Interviewer: The target is an acetyltransferase from Pseudomonadaceae, with the sequence: MPQEHLRLLPDACRPLLNKFYRAHRSHMRAPPGARCWVAGHNEIVAALCLSRVESGYWLTGLLVAPEQRKKGLAASLVTRAVNESTGPVWLFCAPELIGFYRKLGFSESIRLPETLAARLQRYNRHKTLAALCHDAENQVQGLRCDYGEMGSLAGKVSSRASSS

The starting minibinder is: MDLGNGLRMELHVNKEGDIVIIIFDHKRKLVYLWWFDPDGNVIFAKFTPREFYGLDDDYYRSRQ

The predicted pose of the binder on its target:
């Protein structure tokens, strides 16, 4: 495993991350106040952002530079982010990525914070996005149905972090 | 902190102990950035917008 420099981005370095996003996807940005994890040394080659949402975090902005793909960086970043987070971590993804996140301990989310449920509903007017959650205490589904009945639709993604 | 010549410096330390030194001009355009880990290793060093204008020392003024 070559030198993976997974680090929490200092707030003062946020311009570096936004430049990385612009270079690869012009509409992505580090949300204000987000905890952003980055990979690389003397250049950012992969990143994701965690925004505080009620009892946990919303994971957005996962991006790996094309020349760095197939090296497990996305999995490493997501794993580091969930291991360093207190509480559940939610994300939205296209259906074809569900398997990837399941290998990292995510499962289909039974309950979403109200703000995320509203966003998912809005995105899924035109997309098909799944909502997934990582929370060790919520690995069990079975006898107890604590369904929020959020209209959990696997929907298309407009994969944008909210920003203001 | 004023460095003269229209440059300002900020030093930031986060709770993880990382140190970030930023130098920018009076329009708050980034000129230099260093990011050090708590042990003093350089994580990132970047010399930017000056690069876009061809700014090495005297070259900037000749690029009008």
């Amino acid at each position: 495993m070559p030198q993976e420099h997974l680090r929490l981005l200092p707030d003062a370095c946020r311009p570096l991350l936004n430049k990385f996003y612009r270079a690869h996807r012009s509409h992505m940005r580090a949300p204000p106040g987000a905890r952003c994890w980055v990979a690389g040394h003397n250049e950012i080659v992969a990143a994701l952002c965690l925004s505080r949402v009620e009892s946990g975090y919303w994971l957005t902005g996962l991006l790996v530079a094309p020349e760095q793909r197939k090296k497990g960086l996305a999995a490493s970043l997501v794993t580091r982010a969930v291991n360093e987070s207190t509480g559940p971590v939610w994300l939205f993804c296209a259906p074809e990525l569900i398997g990837f996140y399941r290998k990292l301990g995510f499962s289909e989310s039974i309950r979403l914070p109200e703000t995320l449920a509203a966003r998912l509903q809005r995105y899924n007017r035109h997309k098909t996005l799944a909502a997934l959650c990582h929370d060790a205490e919520n690995q069990v589904q079975g006898l107890r149905c604590d369904y929020g009945e959020m209209g959990s639709l696997a929907g298309k993604v407009s994969s944008r972090a909210s920003s203001s | 902190m004023d460095l003269g010549n229209g440059l300002r410096m900020e030093l930031h330390v986060n709770k993880e102990g990382d140190i970030v030194i930023i130098i920018f001009d009076h329009k708050r355009k980034l000129v230099y950035l260093w990011w050090f880990d708590p042990d003093g290793n350089v994580i990132f060093a970047k010399f930017t917008p000056r690069e876009f204008y061809g700014l090495d020392d005297d070259y900037y003024r000749s690029r009008q």

Designer: All structures and effects on binding here are computed predictions, not measurements.

Interviewer: The first mutant of the binder is L33->F/K46->D/F52->L. What happens?

Designer: On the binder's strands, L33 rests against target C13 and L16, and K46 sits near the like-charged target K19, which F52 grazes from the first helix. Predicted affinity rises, making this the running best. F33 meets target P15 and L16, D46 forms a salt bridge with K19, and L52 has no stable contact. Some contacts elsewhere disappear. Aromatic packing or charge pairing may help in this pose, but no substitution can be credited alone.

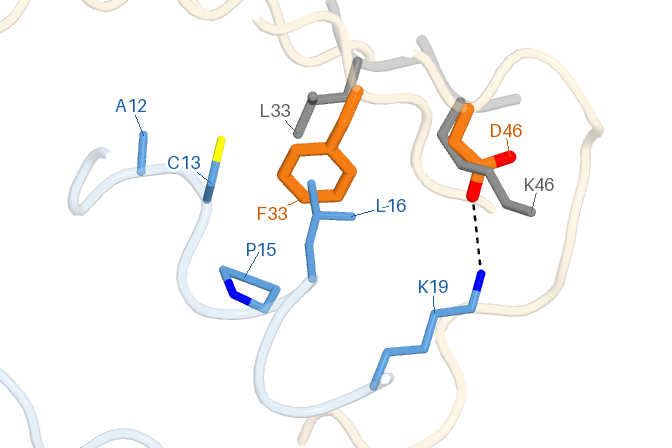
L33->F and K46->D near target P15, L16 and K19, with old side chains gray, new ones orange and target residues blue. Each close-up shows one of several predicted models, with close polar atoms joined by dashes; the text follows the consensus of the predictions, so the two can differ.

Interviewer: Building on that, what about R61->S?

Designer: R61, in the binder's second helix, has no lasting contact with the target. The predicted effect is probably negative, so arginine stays. Serine makes no lasting contact either, leaving the result unexplained.

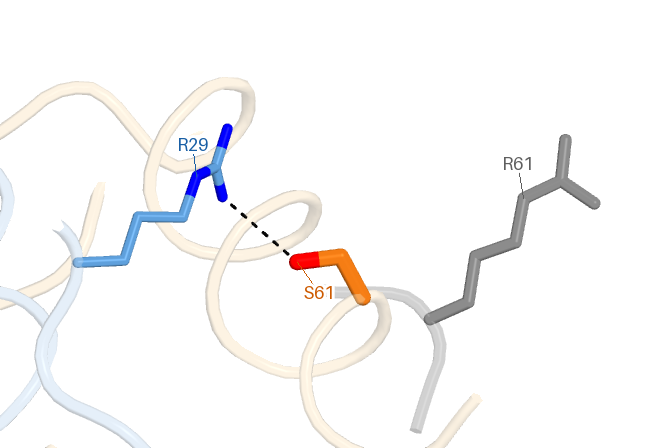
R61->S and target R29, with the old binder overlaid on the new pose.

Interviewer: How does W35->F fare?

Designer: W35, on the binder's fourth strand, lies against target R7, L9, P10, C13 and V38. Predicted affinity falls sharply, and the mutant cannot be placed reliably on the target. The smaller ring probably cannot cover the broad, largely nonpolar patch that tryptophan spans.

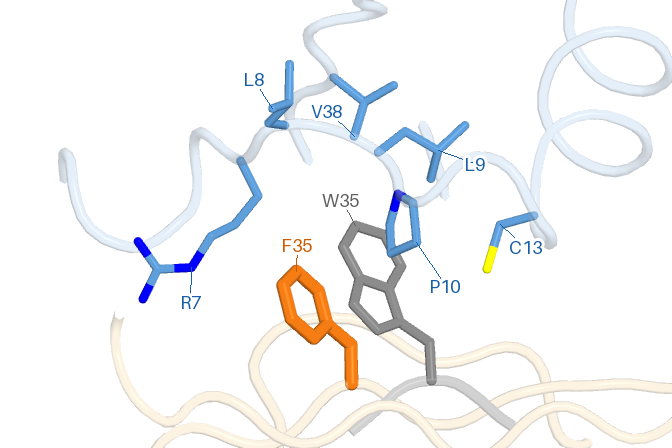
W35->F among target R7, L9, P10, C13 and V38.

Interviewer: And F33->R/F44->V/R50->Q?

Designer: Binder F33 touches target P15 and L16, while F44, on the fifth strand, touches target L16, N42, E43 and I44. Binder R50, in the first helix, has no regular partner. The predicted effect is strongly negative, with no dependable binding mode. Stripping aromatic cover from L16 while putting a charge beside it is a plausible cause, though the substitutions cannot be separated.

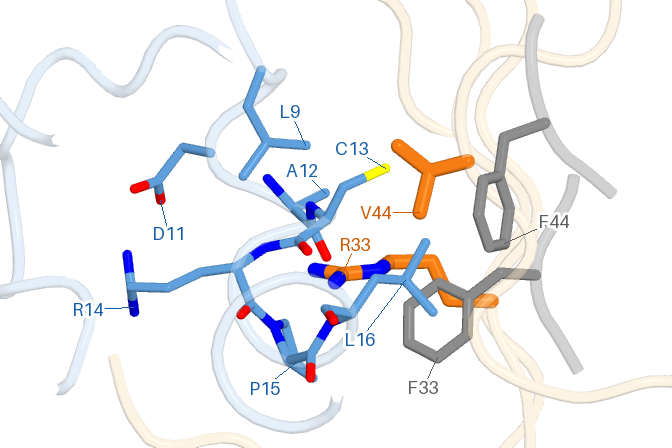
F44->V and F33->R near target C13, P15 and L16, with the mutant overlaid on the earlier pose.

Interviewer: What does V20->I do?

Designer: V20, on the binder's third strand, nestles against target P10, A12 and C13. Predicted affinity falls steeply, and the binder's placement becomes uncertain. Isoleucine is only a methylene larger, which suggests there is little spare room here.

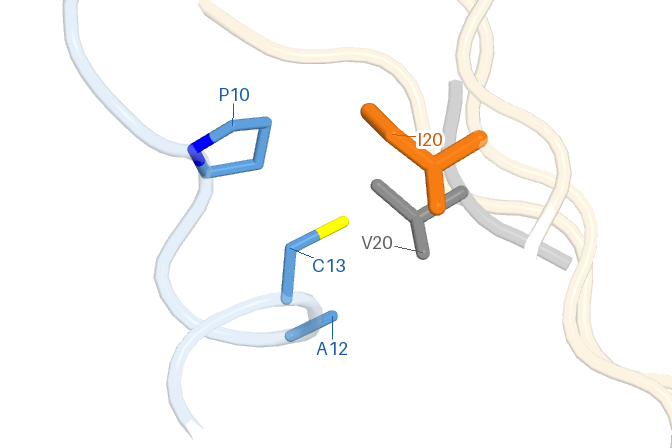
V20->I beside target P10, A12 and C13.

Interviewer: What about N14->D?

Designer: From the binder's second strand, N14 just brushes target P10. The predicted effect is large and negative, and no convincing complex emerges. Aspartate is nearly the same size, so its charge or altered hydrogen bonding may be responsible, but so faint a contact explains little.

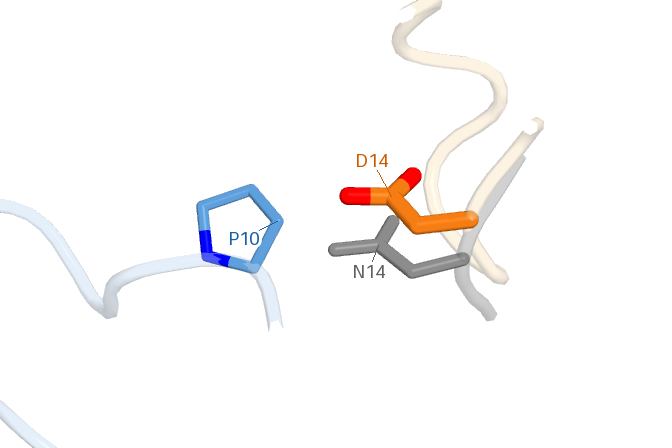
N14->D beside target P10.

Interviewer: And Y53->E?

Designer: Y53, in the binder's first helix, lightly touches target R22. Predicted affinity falls, so tyrosine is kept. The pose shifts, and glutamate finds no stable partner, although its charge could in principle pair with R22. The ring may help position this helix.

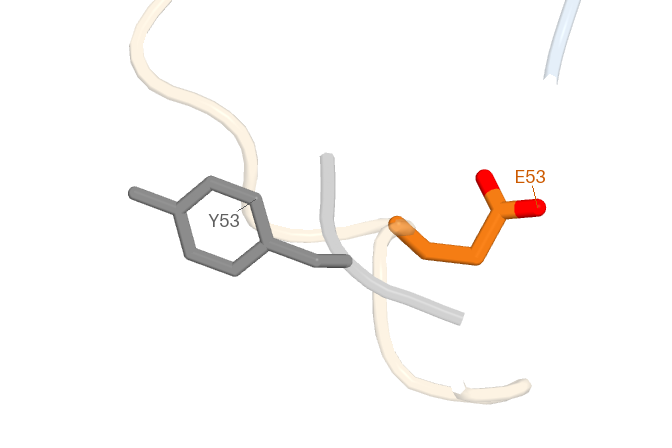
Y53->E, with the old binder overlaid on the new pose.

Interviewer: What comes of I43->Q?

Designer: I43, on the binder's fifth strand, leans on target R7 and shares a backbone hydrogen bond with target N42. Predicted affinity rises, and this mutant becomes the running best. The binder shifts, with Q43 lying against target N42 and E43 and hydrogen bonding to the backbone of target I44. Binder D18, W35 and D39 gain contact with target P10, L16 and H5, respectively, while binder V20 leaves target P10 and C13, and W35 leaves target V38. Glutamine's amide probably suits this loop because it can bond to exposed backbone, which an isoleucine side chain cannot.

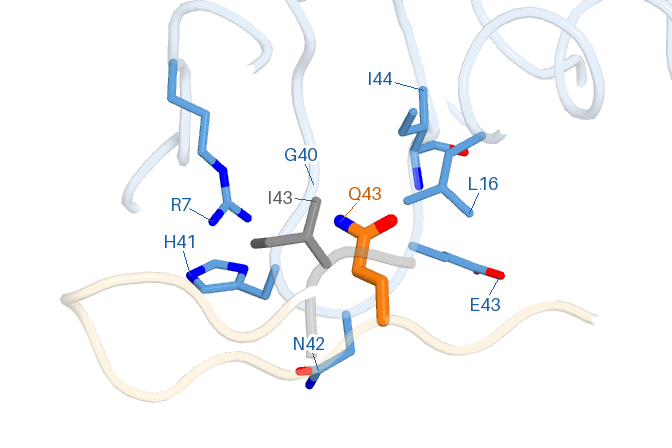
I43->Q near target R7, N42, E43 and I44, with the old binder overlaid on the new pose.

Interviewer: With Q43 in place, what does R61->S do?

Designer: Binder R61 still has no consistent target partner. The predicted effect is negative, and the substitution is dropped. S61 has no partner either, and binder Q43 picks up target L16, neither of which accounts for the decline.

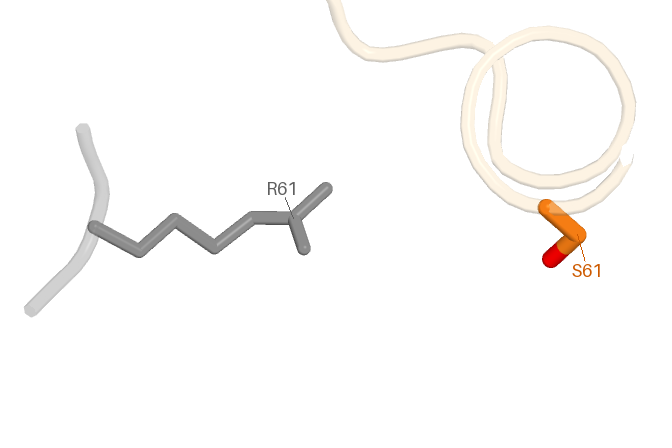
R61->S, with the old binder overlaid on the new pose.

Interviewer: How about N14->D/F47->R/E51->N?

Designer: Binder N14 grazes target P10. F47, on the fifth strand, covers target P15, L16 and K19, and E51, in the first helix, forms a salt bridge with target R22. Predicted affinity falls a long way, leaving no trustworthy pose. Adding a positive charge near K19 and removing R22's partner could both hurt, but N14->D was very damaging alone and might suffice.

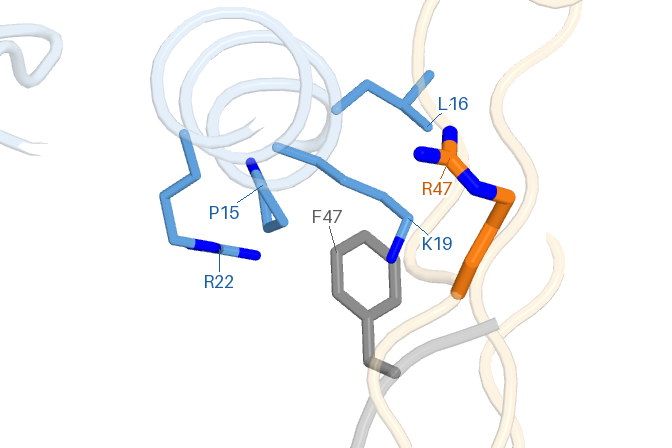
F47->R near target P15, L16, K19 and R22, with the mutant overlaid on the earlier pose.

Interviewer: What happens with D46->K?

Designer: In the current pose, binder D46 has a backbone hydrogen bond with target K19 in place of the earlier salt bridge. The predicted effect is positive, so the original lysine returns to the running best. K46 keeps that bond, while binder D37 loses its salt bridge with target R7. These contacts do not explain the gain, but they suggest that charge pairing with K19 is unnecessary in this pose.

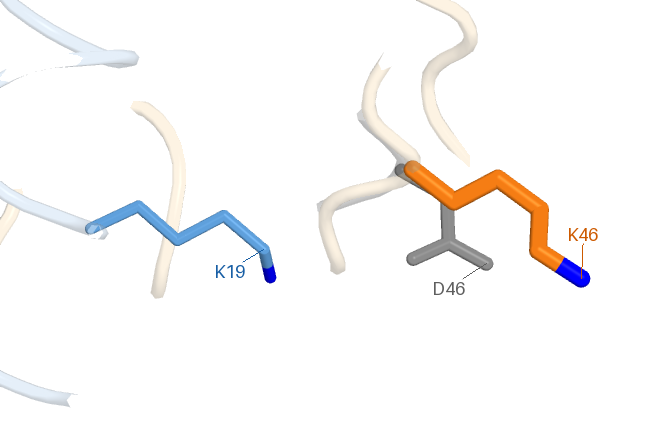
D46->K beside target K19.

Interviewer: And Q43->I?

Designer: Binder Q43 lies along target N42 and E43 and bonds to the backbone of target I44. Predicted affinity falls dramatically, with no reliable arrangement of the complex. This supports the idea that the amide anchors the binder to that loop, since glutamine beats isoleucine in both backgrounds.

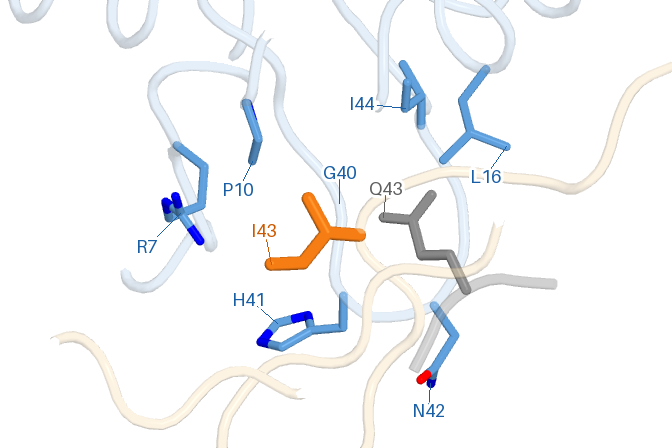
Q43->I near target R7, N42 and I44, with the mutant overlaid on the earlier pose.

Interviewer: What does D18->F do?

Designer: D18, on the binder's third strand, forms a salt bridge with target R7 and touches target P10. The predicted effect is severely negative, and the mutant has no well-defined placement. A bulky, uncharged ring cannot replace the salt bridge, which may matter especially now that binder D37 no longer pairs with R7.

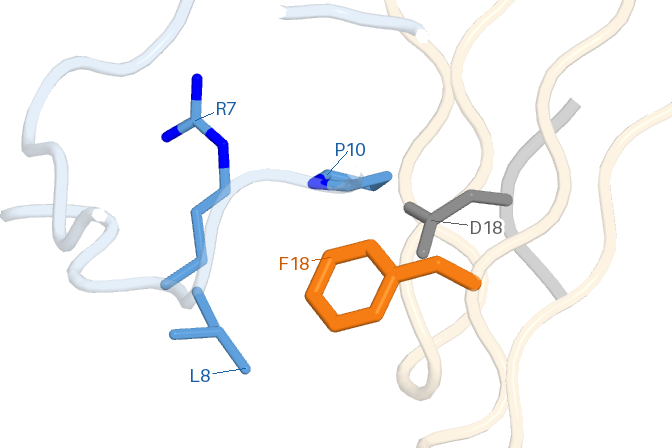
D18->F near target R7, L8 and P10.

Interviewer: How does R61->S fare in this background?

Designer: Binder R61 again lacks a persistent contact. Predicted affinity is essentially unchanged, and the running best stands. Serine also stays out of the interface, so any influence of this position seems indirect and dependent on the rest of the design.

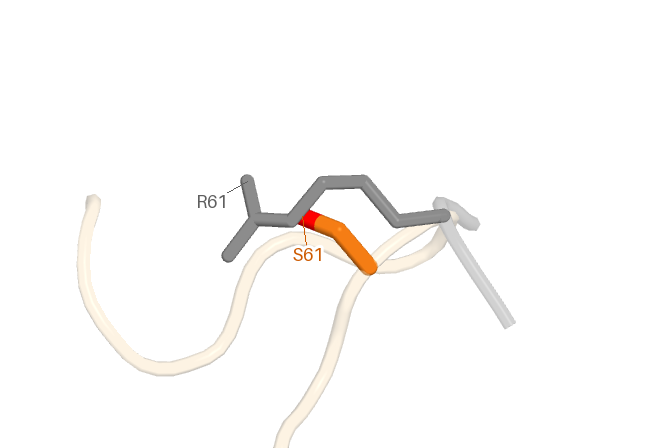
R61->S in the binder.

Interviewer: What about K46->R?

Designer: Binder K46 has its backbone hydrogen bond with target K19. The predicted effect is neutral, and lysine is retained. Arginine preserves the bond, though binder E51 stops resting against target R22. The two long, positive side chains appear interchangeable here.

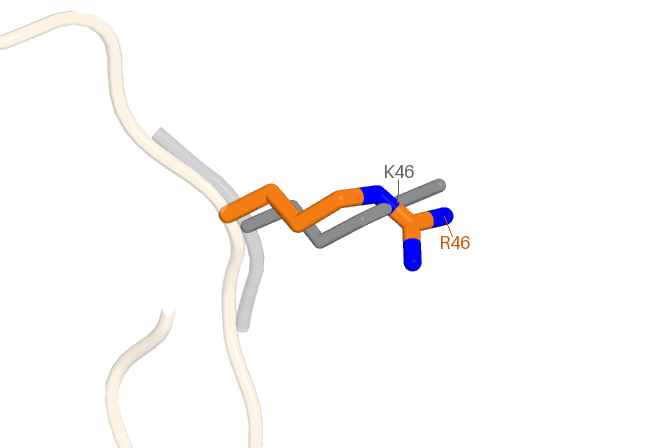
K46->R in the binder.

Interviewer: And D18->L?

Designer: Binder D18 still pairs with target R7 next to target P10. Predicted affinity falls heavily, and no credible pose remains. Leucine is smaller than phenylalanine yet fails too, which points to loss of the carboxylate as the likely shared problem.

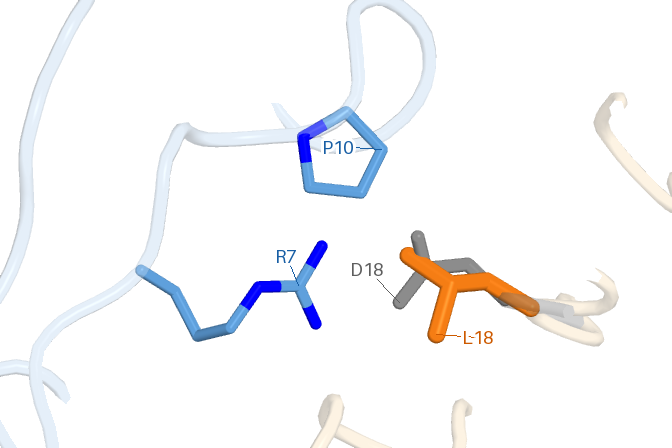
D18->L near target R7 and P10, with the mutant overlaid on the earlier pose.

Interviewer: What comes of V20->L/D39->H/V42->S?

Designer: Binder V20 touches target A12. D39, in a binder loop, skims target H5, and V42, on the fifth strand, skims target H41 and N42. The predicted effect is strongly negative. L20 reaches target A12 and C13, H39 settles against H5, and S42 remains marginal. Binder D37 regains its salt bridge with target R7 and binder N41 hydrogen bonds to target H41, while binder E51 loses its packing with target R22. Added contacts are thus no guarantee of improvement. Crowding at position 20 would fit the isoleucine result, but this mutant does not isolate it.

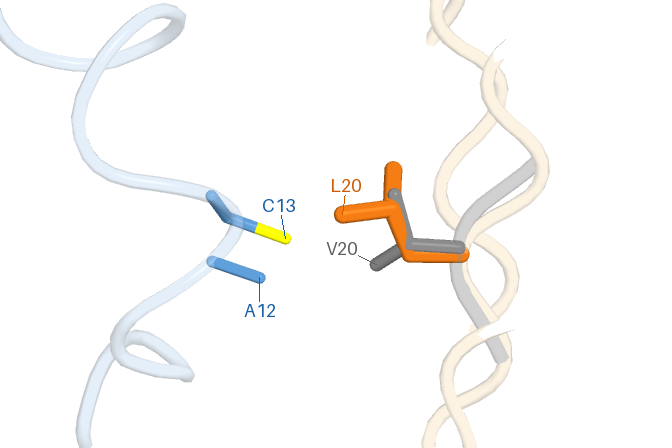
V20->L beside target A12 and C13.

Interviewer: How does F33->L fare?

Designer: Binder F33 now sits against target C13 and L16. Predicted affinity holds about level, so phenylalanine stays. Leucine keeps only C13, binder V20 gains that same residue, and binder L55 reaches target N18, while binder E51 slips off target R22. The new packing may compensate for the smaller side chain.

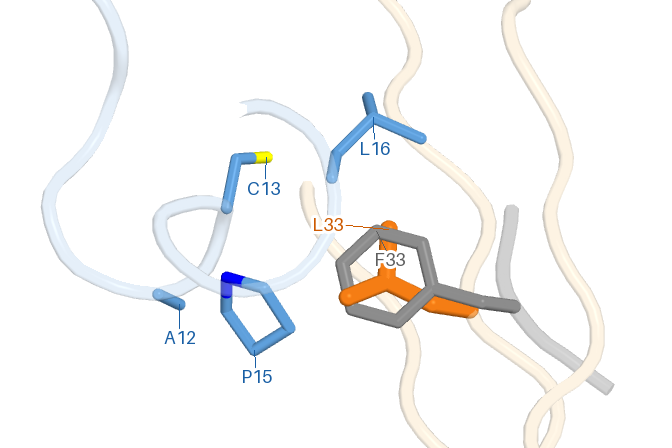
F33->L near target A12, C13, P15 and L16.

Interviewer: What about L52->F?

Designer: L52, in the binder's first helix, now rests on target P15. Predicted affinity rises, and the restored phenylalanine joins the running best. F52 also rests on P15. Binder V42 gains a backbone hydrogen bond with target N42, and binder Q43 reaches target L16 as binder F47 leaves it. Aromatic rings often stack well against proline, which may explain the preference.

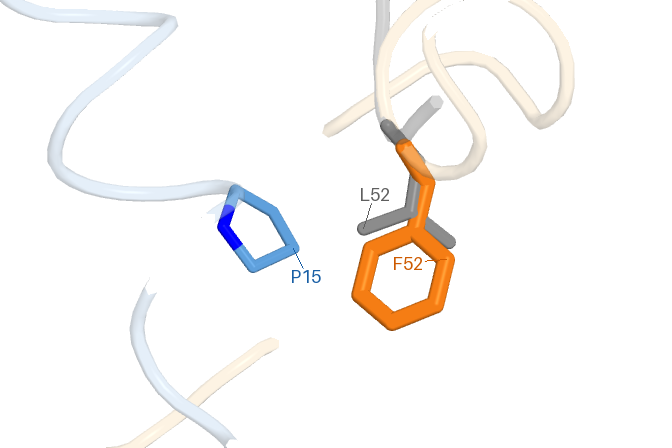
L52->F beside target P15.

Interviewer: Which design is best overall?

Designer: That mutant, whose predicted affinity is far above the start's and whose interface is modelled with confidence. With positions 46 and 52 restored, it differs from the starting binder only by L33->F/I43->Q. Its sequence is: MDLGNGLRMELHVNKEGDIVIIIFDHKRKLVYFWWFDPDGNVQFAKFTPREFYGLDDDYYRSRQ

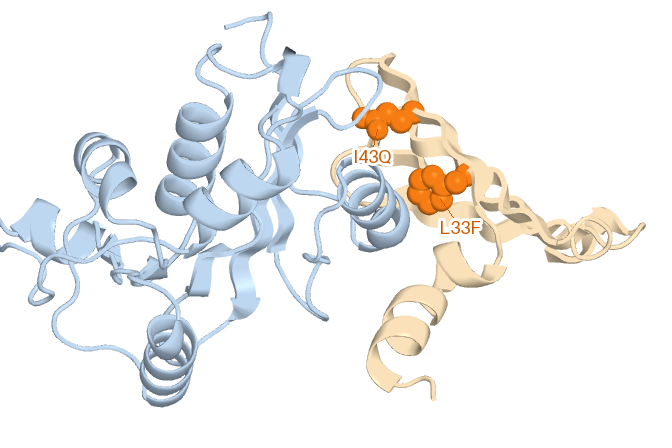
The whole final complex, with the target pale blue, the binder pale orange and side chains that differ from the start as orange spheres.

Interviewer: So what does this target want from a binder?

Designer: The predictions favor a nonpolar center with polar anchors around it. In the center, they favor tryptophan at binder position 35, spanning target R7, L9, P10, C13 and L16, a compact valine at 20 against target A12, and phenylalanine or leucine at 33. The favored anchors are glutamine at 43, bonding to the backbone of target I44, and aspartate at 18, pairing with target R7. Phenylalanine at 52 suits target P15, and lysine or arginine serves at 46 despite the nearby target K19.

They disfavor shrinking binder W35, enlarging V20, making positions 18 or 43 hydrophobic, and placing an acid at 14 or 53. Binder F44, F47 and E51 seem worth keeping, though they change only alongside other substitutions, and serine at 61 brings no predicted benefit.